# Mutating a minibinder against a CheW-like domain-containing protein

Our target was a bacterial CheW-like domain-containing protein.

Target sequence: MNRFRIPSEDSDVADAEITSPAAALQPLHPFDVLLQLEQRIRERAPVEAAGMQLSEIRGRLALRLSSWNLLFSMDDVAEIIPVPRNITRVPGVKRWLLGIANLRGKVISVSDLRDFLIERPTQRLPGSQIVVVRAGDWDYGLMVDEIVGMRHFGPQHRTPSLDAVEANLRPYVIEAFLNDNQHWLAFNTGKLLADPRFLNAAN

Starting binder: SINPFDNADVVPITQSFMVNRLGMSPAEARRLFTAYLRREARRFVREHPDLSPDEQVERLARRFGRPEADVRELLA

Every structure and binding effect here was computed, and none was measured.

## 1. S1D and M24G

We began with two binder loop mutations, S1D and M24G. The starting design had no reliable pose, so neither residue had assignable contacts. Per the model, binding moved downward. The mutant had no reliable pose either, leaving the decline unexplained, and the start remained our parent sequence.

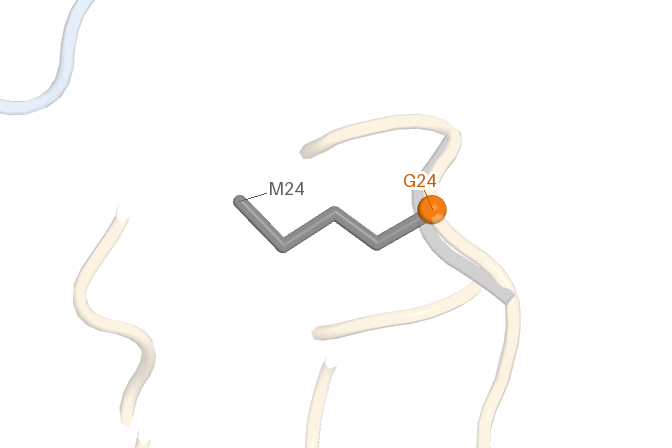
M24G, with no target residue near enough to draw; close-ups show old side chains in gray, new ones in orange and target residues in blue. Throughout, dashed lines are the polar contacts of just the one model drawn; the description keeps to bonds found in a majority of the models.

## 2. N3T and T14F

N3T changed a binder loop and T14F put a ring on helix 1, again with no earlier contacts to consult. After these mutations, the binder showed a loss in predicted affinity. It still found no settled position that could tell us why, and neither was kept.

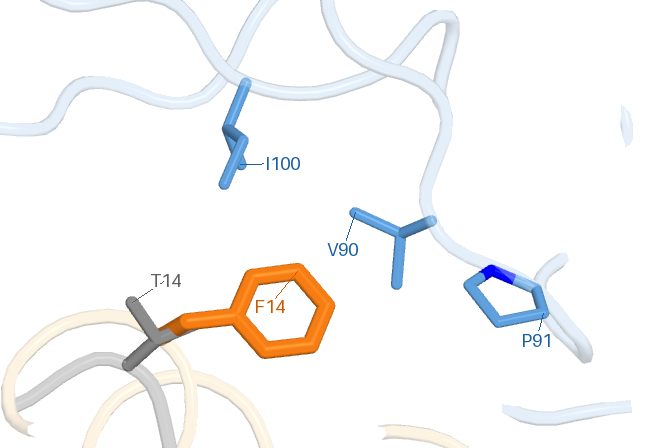
T14F with target V90, P91 and I100.

## 3. N3Y

N3Y replaced the same loop asparagine, still without a defined partner, with tyrosine. What this did to predicted binding was strengthen it. A pose emerged in which binder Y3 made a backbone-to-backbone hydrogen bond with target N102 and lay against target R104. That packing may have steadied the loop in this sequence, which became the parent.

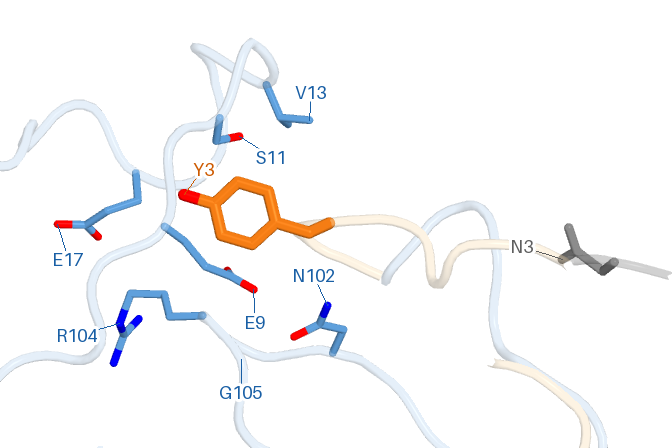
N3Y with target residues including N102, R104 and G105.

## 4. Y3D

Y3D exchanged that tyrosine, beside target N102 and R104, for aspartate. The consequence was that modelled binding worsened sharply. The pose became unreliable, perhaps because a short, charged side chain could not replace the ring's packing, and Y3 stayed.

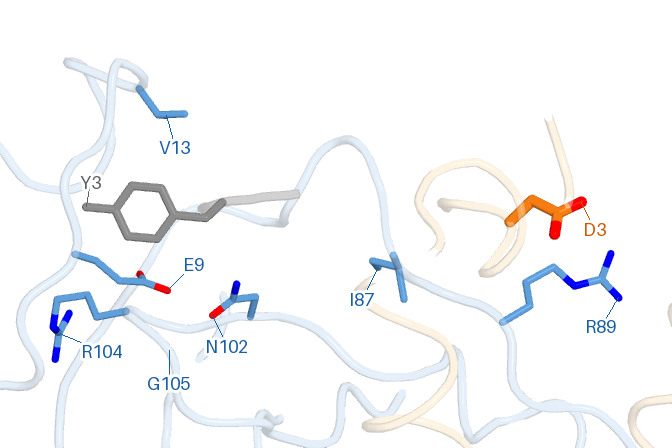
Y3D with target residues including E9, R89, N102 and R104.

## 5. Y3M and T14W

Y3M altered the same neighbor of target N102 and R104, while T14W enlarged a helix 1 residue touching target V90. Introducing the pair greatly lowered predicted affinity, and we dropped it. No dependable pose remained. Losing the tyrosine or crowding in a tryptophan could each have been responsible.

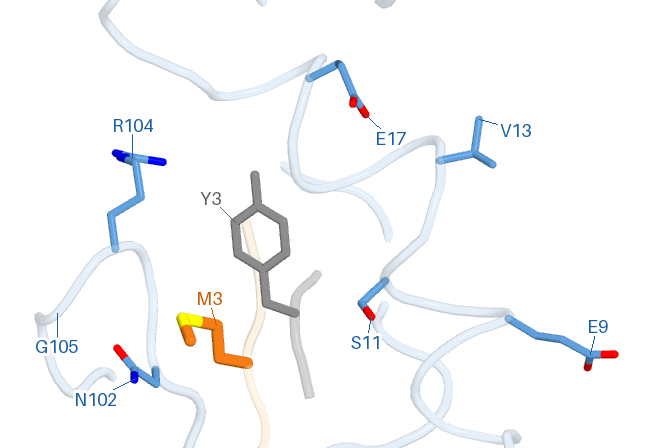
Y3M with target residues including N102 and R104.

## 6. S1N and M18N

Binder S1 grazed target N102, and M18 in helix 1 rested on target V90 and P91. When it came to S1N with M18N, predicted binding got much worse. The binder could no longer be placed, and neither mutation survived. Polar asparagine plausibly suited that nonpolar patch poorly, although M18N was not tested alone.

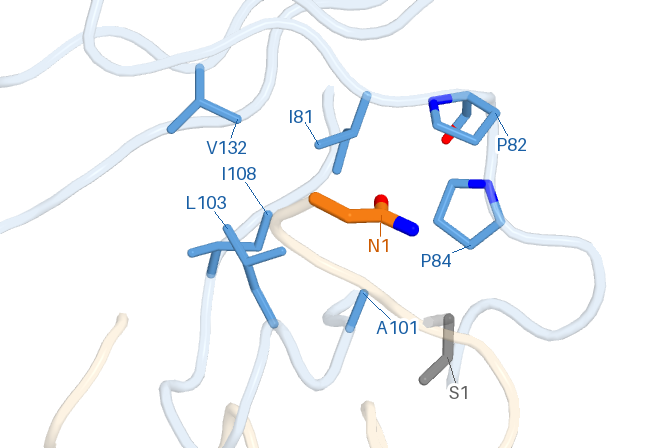
S1N with target residues including I81, P84 and L103.

## 7. S1T and L32F

S1T modified the serine grazing target N102, and L32F enlarged a helix 2 leucine brushing target P91 and G92. In the model, binding moved steeply downward from the parent sequence, which we retained. The pose was lost, possibly because the ring or the branched threonine lacked room.

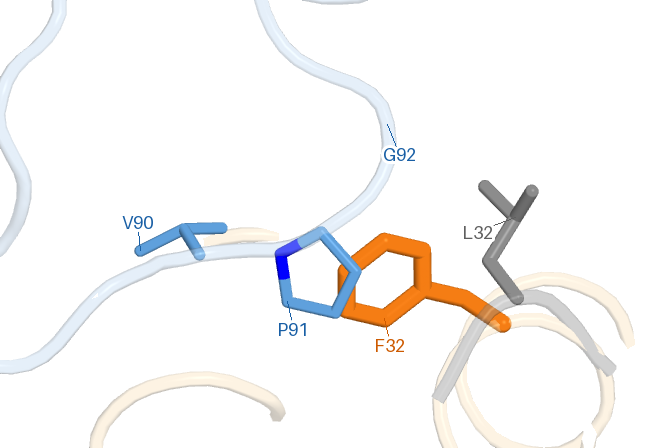
L32F with target V90, P91 and G92.

## 8. R21F and L22M

In binder helix 1, R21 lay against target W138 and L22 against target L97. After R21F and L22M, the binder showed a large loss in computed affinity. It had no credible pose, and both were discarded. Arginine's polar tip or leucine's branched shape may have mattered.

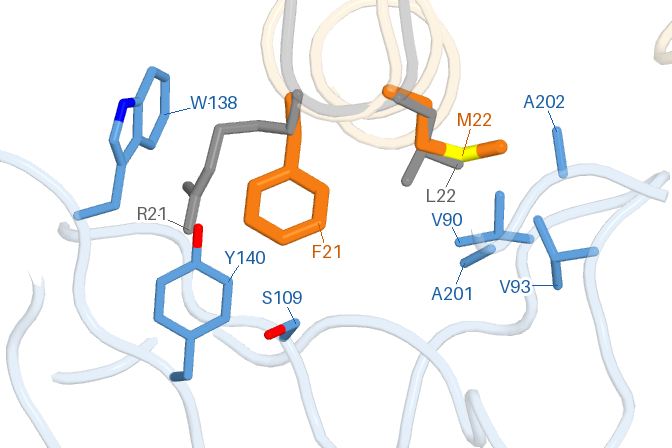
R21F and L22M with target residues including V93, S109, W138 and Y140.

## 9. F17H and R21K

F17H changed a helix 1 ring nestled among target V90, L97, I100 and S109, while R21K changed the neighbor of target W138. What they did to predicted binding was weaken it severely. With no firm pose, we could only infer that histidine was too polar, or that lysine lacked arginine's flat end. The parent sequence stood.

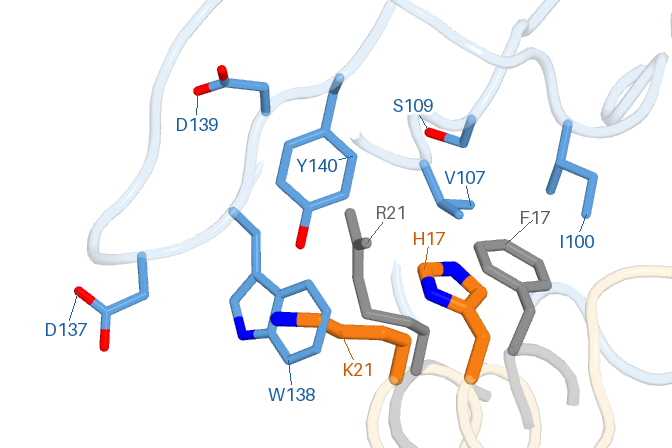
F17H and R21K with target residues including I100, S109 and W138.

## 10. N20S

N20S shortened a helix 1 residue that had no lasting target contact. The consequence was that predicted binding held about level. The pose shifted, but serine found no partner either, which probably explained the indifference. We kept N20.

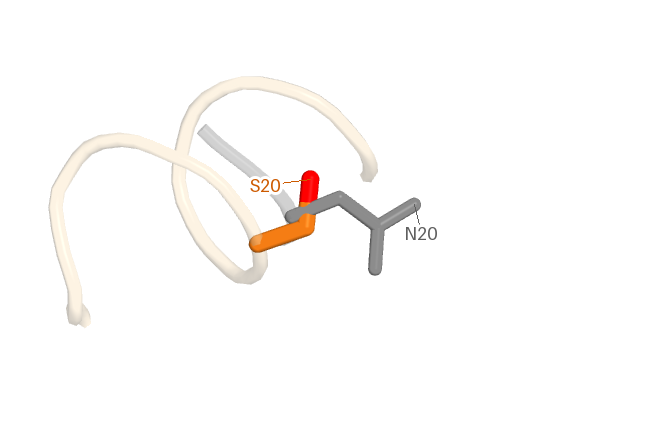
N20S, with no target residue close enough to draw.

## 11. Q15L and R66L

Neither binder Q15, in helix 1, nor R66, in a loop, consistently touched the target. Introducing Q15L and R66L raised predicted affinity, giving us a new parent sequence. The pose shifted, yet neither leucine made steady contact, so the contacts did not explain the gain. An effect on the binder's own fold was one possibility.

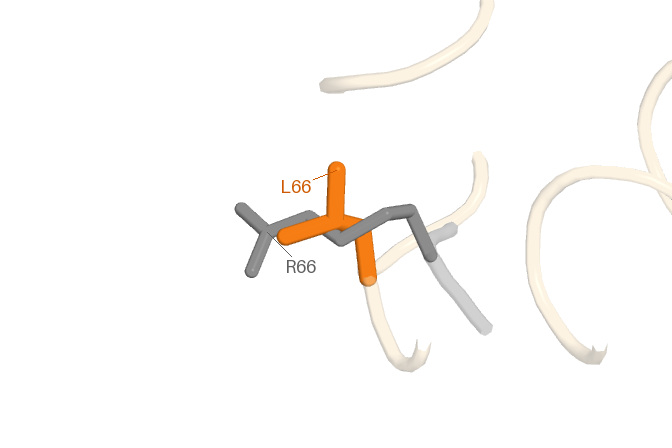
R66L, with no target residue within drawing range.

## 12. Y3D and R21S

Binder Y3 still met target N102 and R104, while binder R21 touched target W138 and now hydrogen-bonded to target Y140. When it came to Y3D with R21S, modelled binding got far worse. The pose dissolved and we kept neither. Y3D alone had already done as much, so the cost of R21S remained unknown.

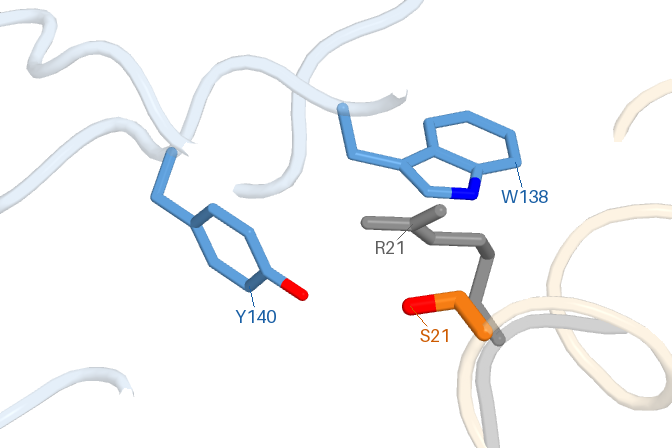
R21S with target W138 and Y140.

## 13. F5L and M24A

F5L and M24A trimmed two binder loop residues. F5 had contacted target T88, I100, A101, N102 and V107, and M24 had contacted target A202. Per the model, binding moved far downward. No trustworthy pose remained, probably because smaller side chains covered less nonpolar surface at one or both sites. Both mutations were set aside.

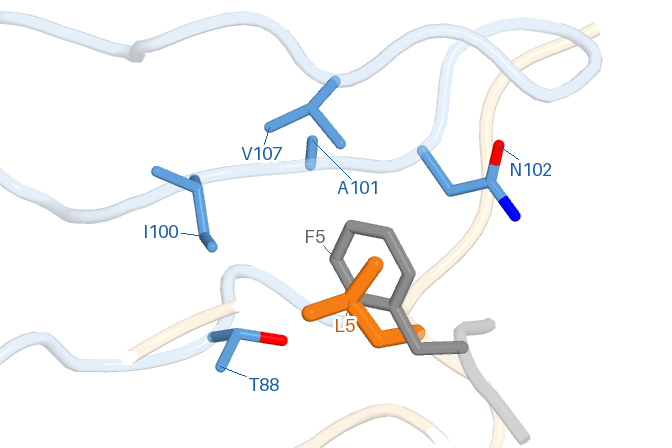
F5L with target T88, I100, A101, N102 and V107.

## 14. Y36F and P67S

Y36F removed the hydroxyl from a helix 2 residue on target P91, and P67S changed a loop residue without steady contacts. Afterward, the binder showed rough parity in predicted affinity with the parent sequence, which stayed.

Binder F36 touched target R89 and P91, suggesting the hydroxyl was dispensable, and S67 found no partner. Binder P4 also reached target N86, and binder E40 formed a salt bridge with target R89, without evident benefit.

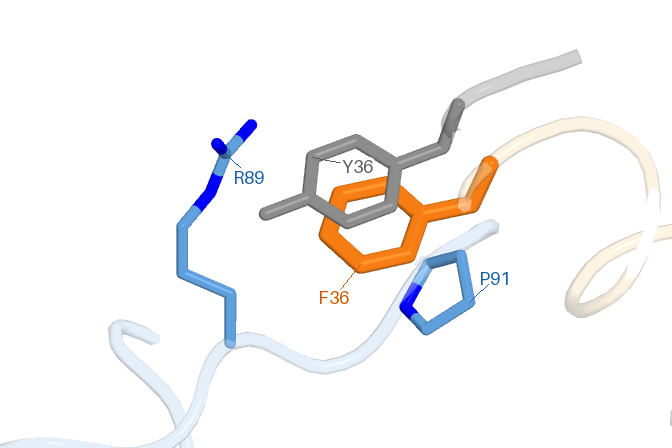
Y36F with target R89 and P91.

## 15. Y3N and F33M

Y3N restored asparagine beside target N102 and R104, while F33M replaced a helix 2 ring resting on target P91. What the pair did to predicted binding was strengthen it greatly, and this became the parent sequence.

Binder N3 kept the backbone bond to target N102 without the R104 packing, and binder M33 still touched target P91. In the shifted pose, binder R21 hydrogen-bonded to the target's D139 backbone, and binder L32 settled onto target G92. Flexible methionine may have allowed a closer fit that made the tyrosine unnecessary, but neither mutation was tested alone here.

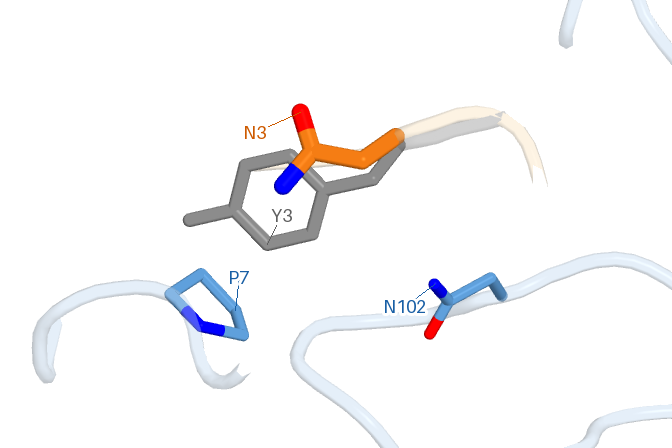
Y3N with target P7 and N102.

## 16. N3R and A8T

N3R changed the residue bonded to target N102, and A8T changed a helix 1 alanine skimming target N2. The consequence was that computed binding roughly held. The pose shifted and binder T8 had no steady contact, but R3 preserved the bond, presumably because it ran between backbones. We stayed with the parent sequence.

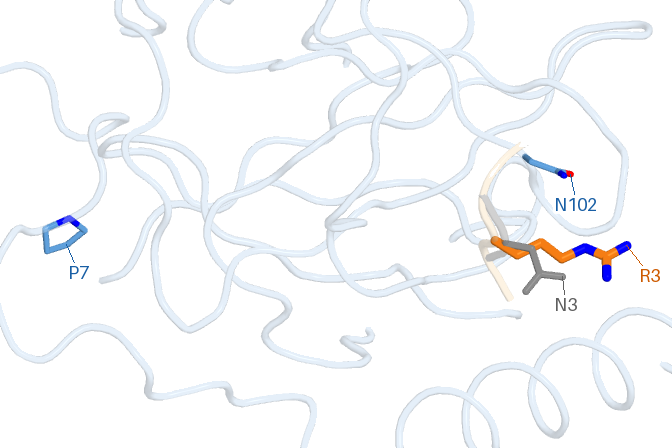
N3R with target P7 and N102.

## 17. D9A and F17Y

In binder helix 1, D9 had no regular partner, whereas F17 sat among target V90, L97, I100 and S109. Introducing D9A and F17Y lowered predicted affinity, and neither was carried forward.

As the pose shifted, binder Y17 traded target L97 for W138, binder R21 swapped its bond to target D139 for one to Y140, and binder L32 left target G92. The added hydroxyl may have fitted this largely nonpolar site poorly, though D9A could have contributed.

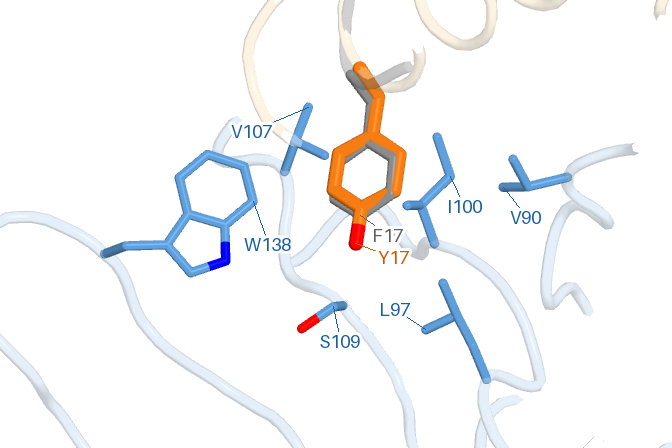
F17Y with target V90, L97, I100, V107, S109 and W138.

## 18. F5L and I13D

Binder F5 lay against target F4, T88, I100, A101, N102 and V107, and I13 in helix 1 also touched target F4. When it came to F5L with I13D, predicted binding got much worse, so both were rejected.

The pose shifted, bringing binder L5 to target P84 and L103, and binder D13 to target V107. Binder I2 lost target I81 and P84, and binder L22 lost target L97. A smaller anchor, a charge against nonpolar surface, or both likely disturbed the fit.

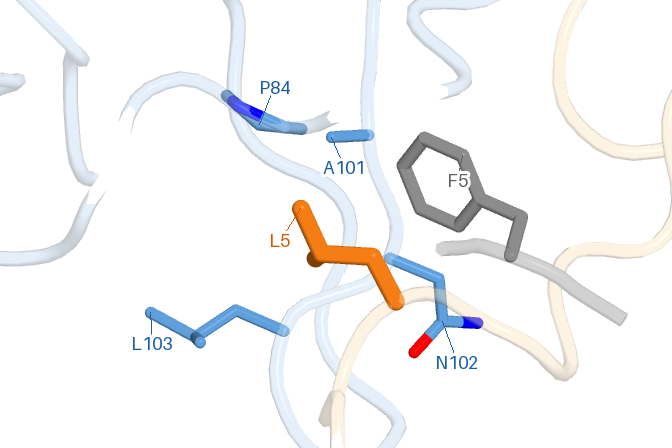
F5L with target P84, A101, N102 and L103.

## What the predictions favored

The best design was mutant 15, predicted to bind far better than the start and differing from it by Q15L, F33M and R66L.

Final sequence: SINPFDNADVVPITLSFMVNRLGMSPAEARRLMTAYLRREARRFVREHPDLSPDEQVERLARRFGLPEADVRELLA

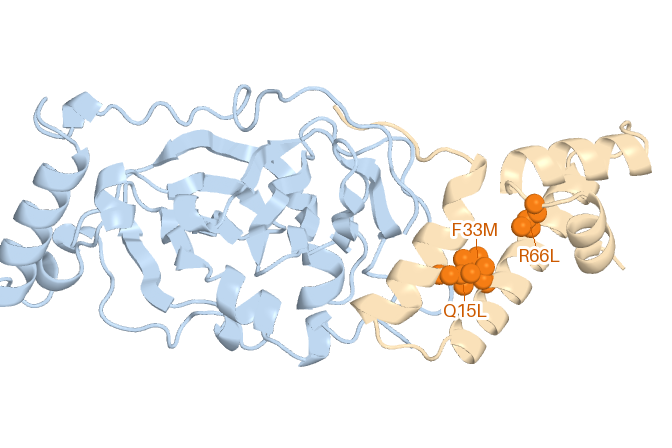
The final complex, with the target pale blue, the binder pale orange and side chains that differ from the start as orange spheres.

The predictions favored a largely nonpolar interface edged with hydrogen bonds. In the binder's opening loop, S1 and N3 paired backbones with target R104 and N102, I2 covered target I81, P84 and L103, and F5 spread across the patch around target I100 and V107. Position 3 accommodated asparagine, tyrosine or arginine, depending on the surrounding sequence.

Along helix 1, the favored binder offered I13 to target F4, compact T14 to target V90, and hydrophobic F17, M18 and L22 to the surface around target V90, P91 and L97. Its R21 lay against target W138 and Y140 while hydrogen-bonding to target S109 and the D139 backbone. Beyond that helix, binder M24 met target A202, and L32, M33 and Y36 covered target P91 and G92. The leucines at binder positions 15 and 66 helped as a pair without steady target contact.

The predictions argued against aspartate at binder position 3. Less certainly, since these mutations came in pairs, they also disfavored shrinking F5, adding polarity at 13, 17 or 18, replacing R21, and placing bulky rings at 14 or 32.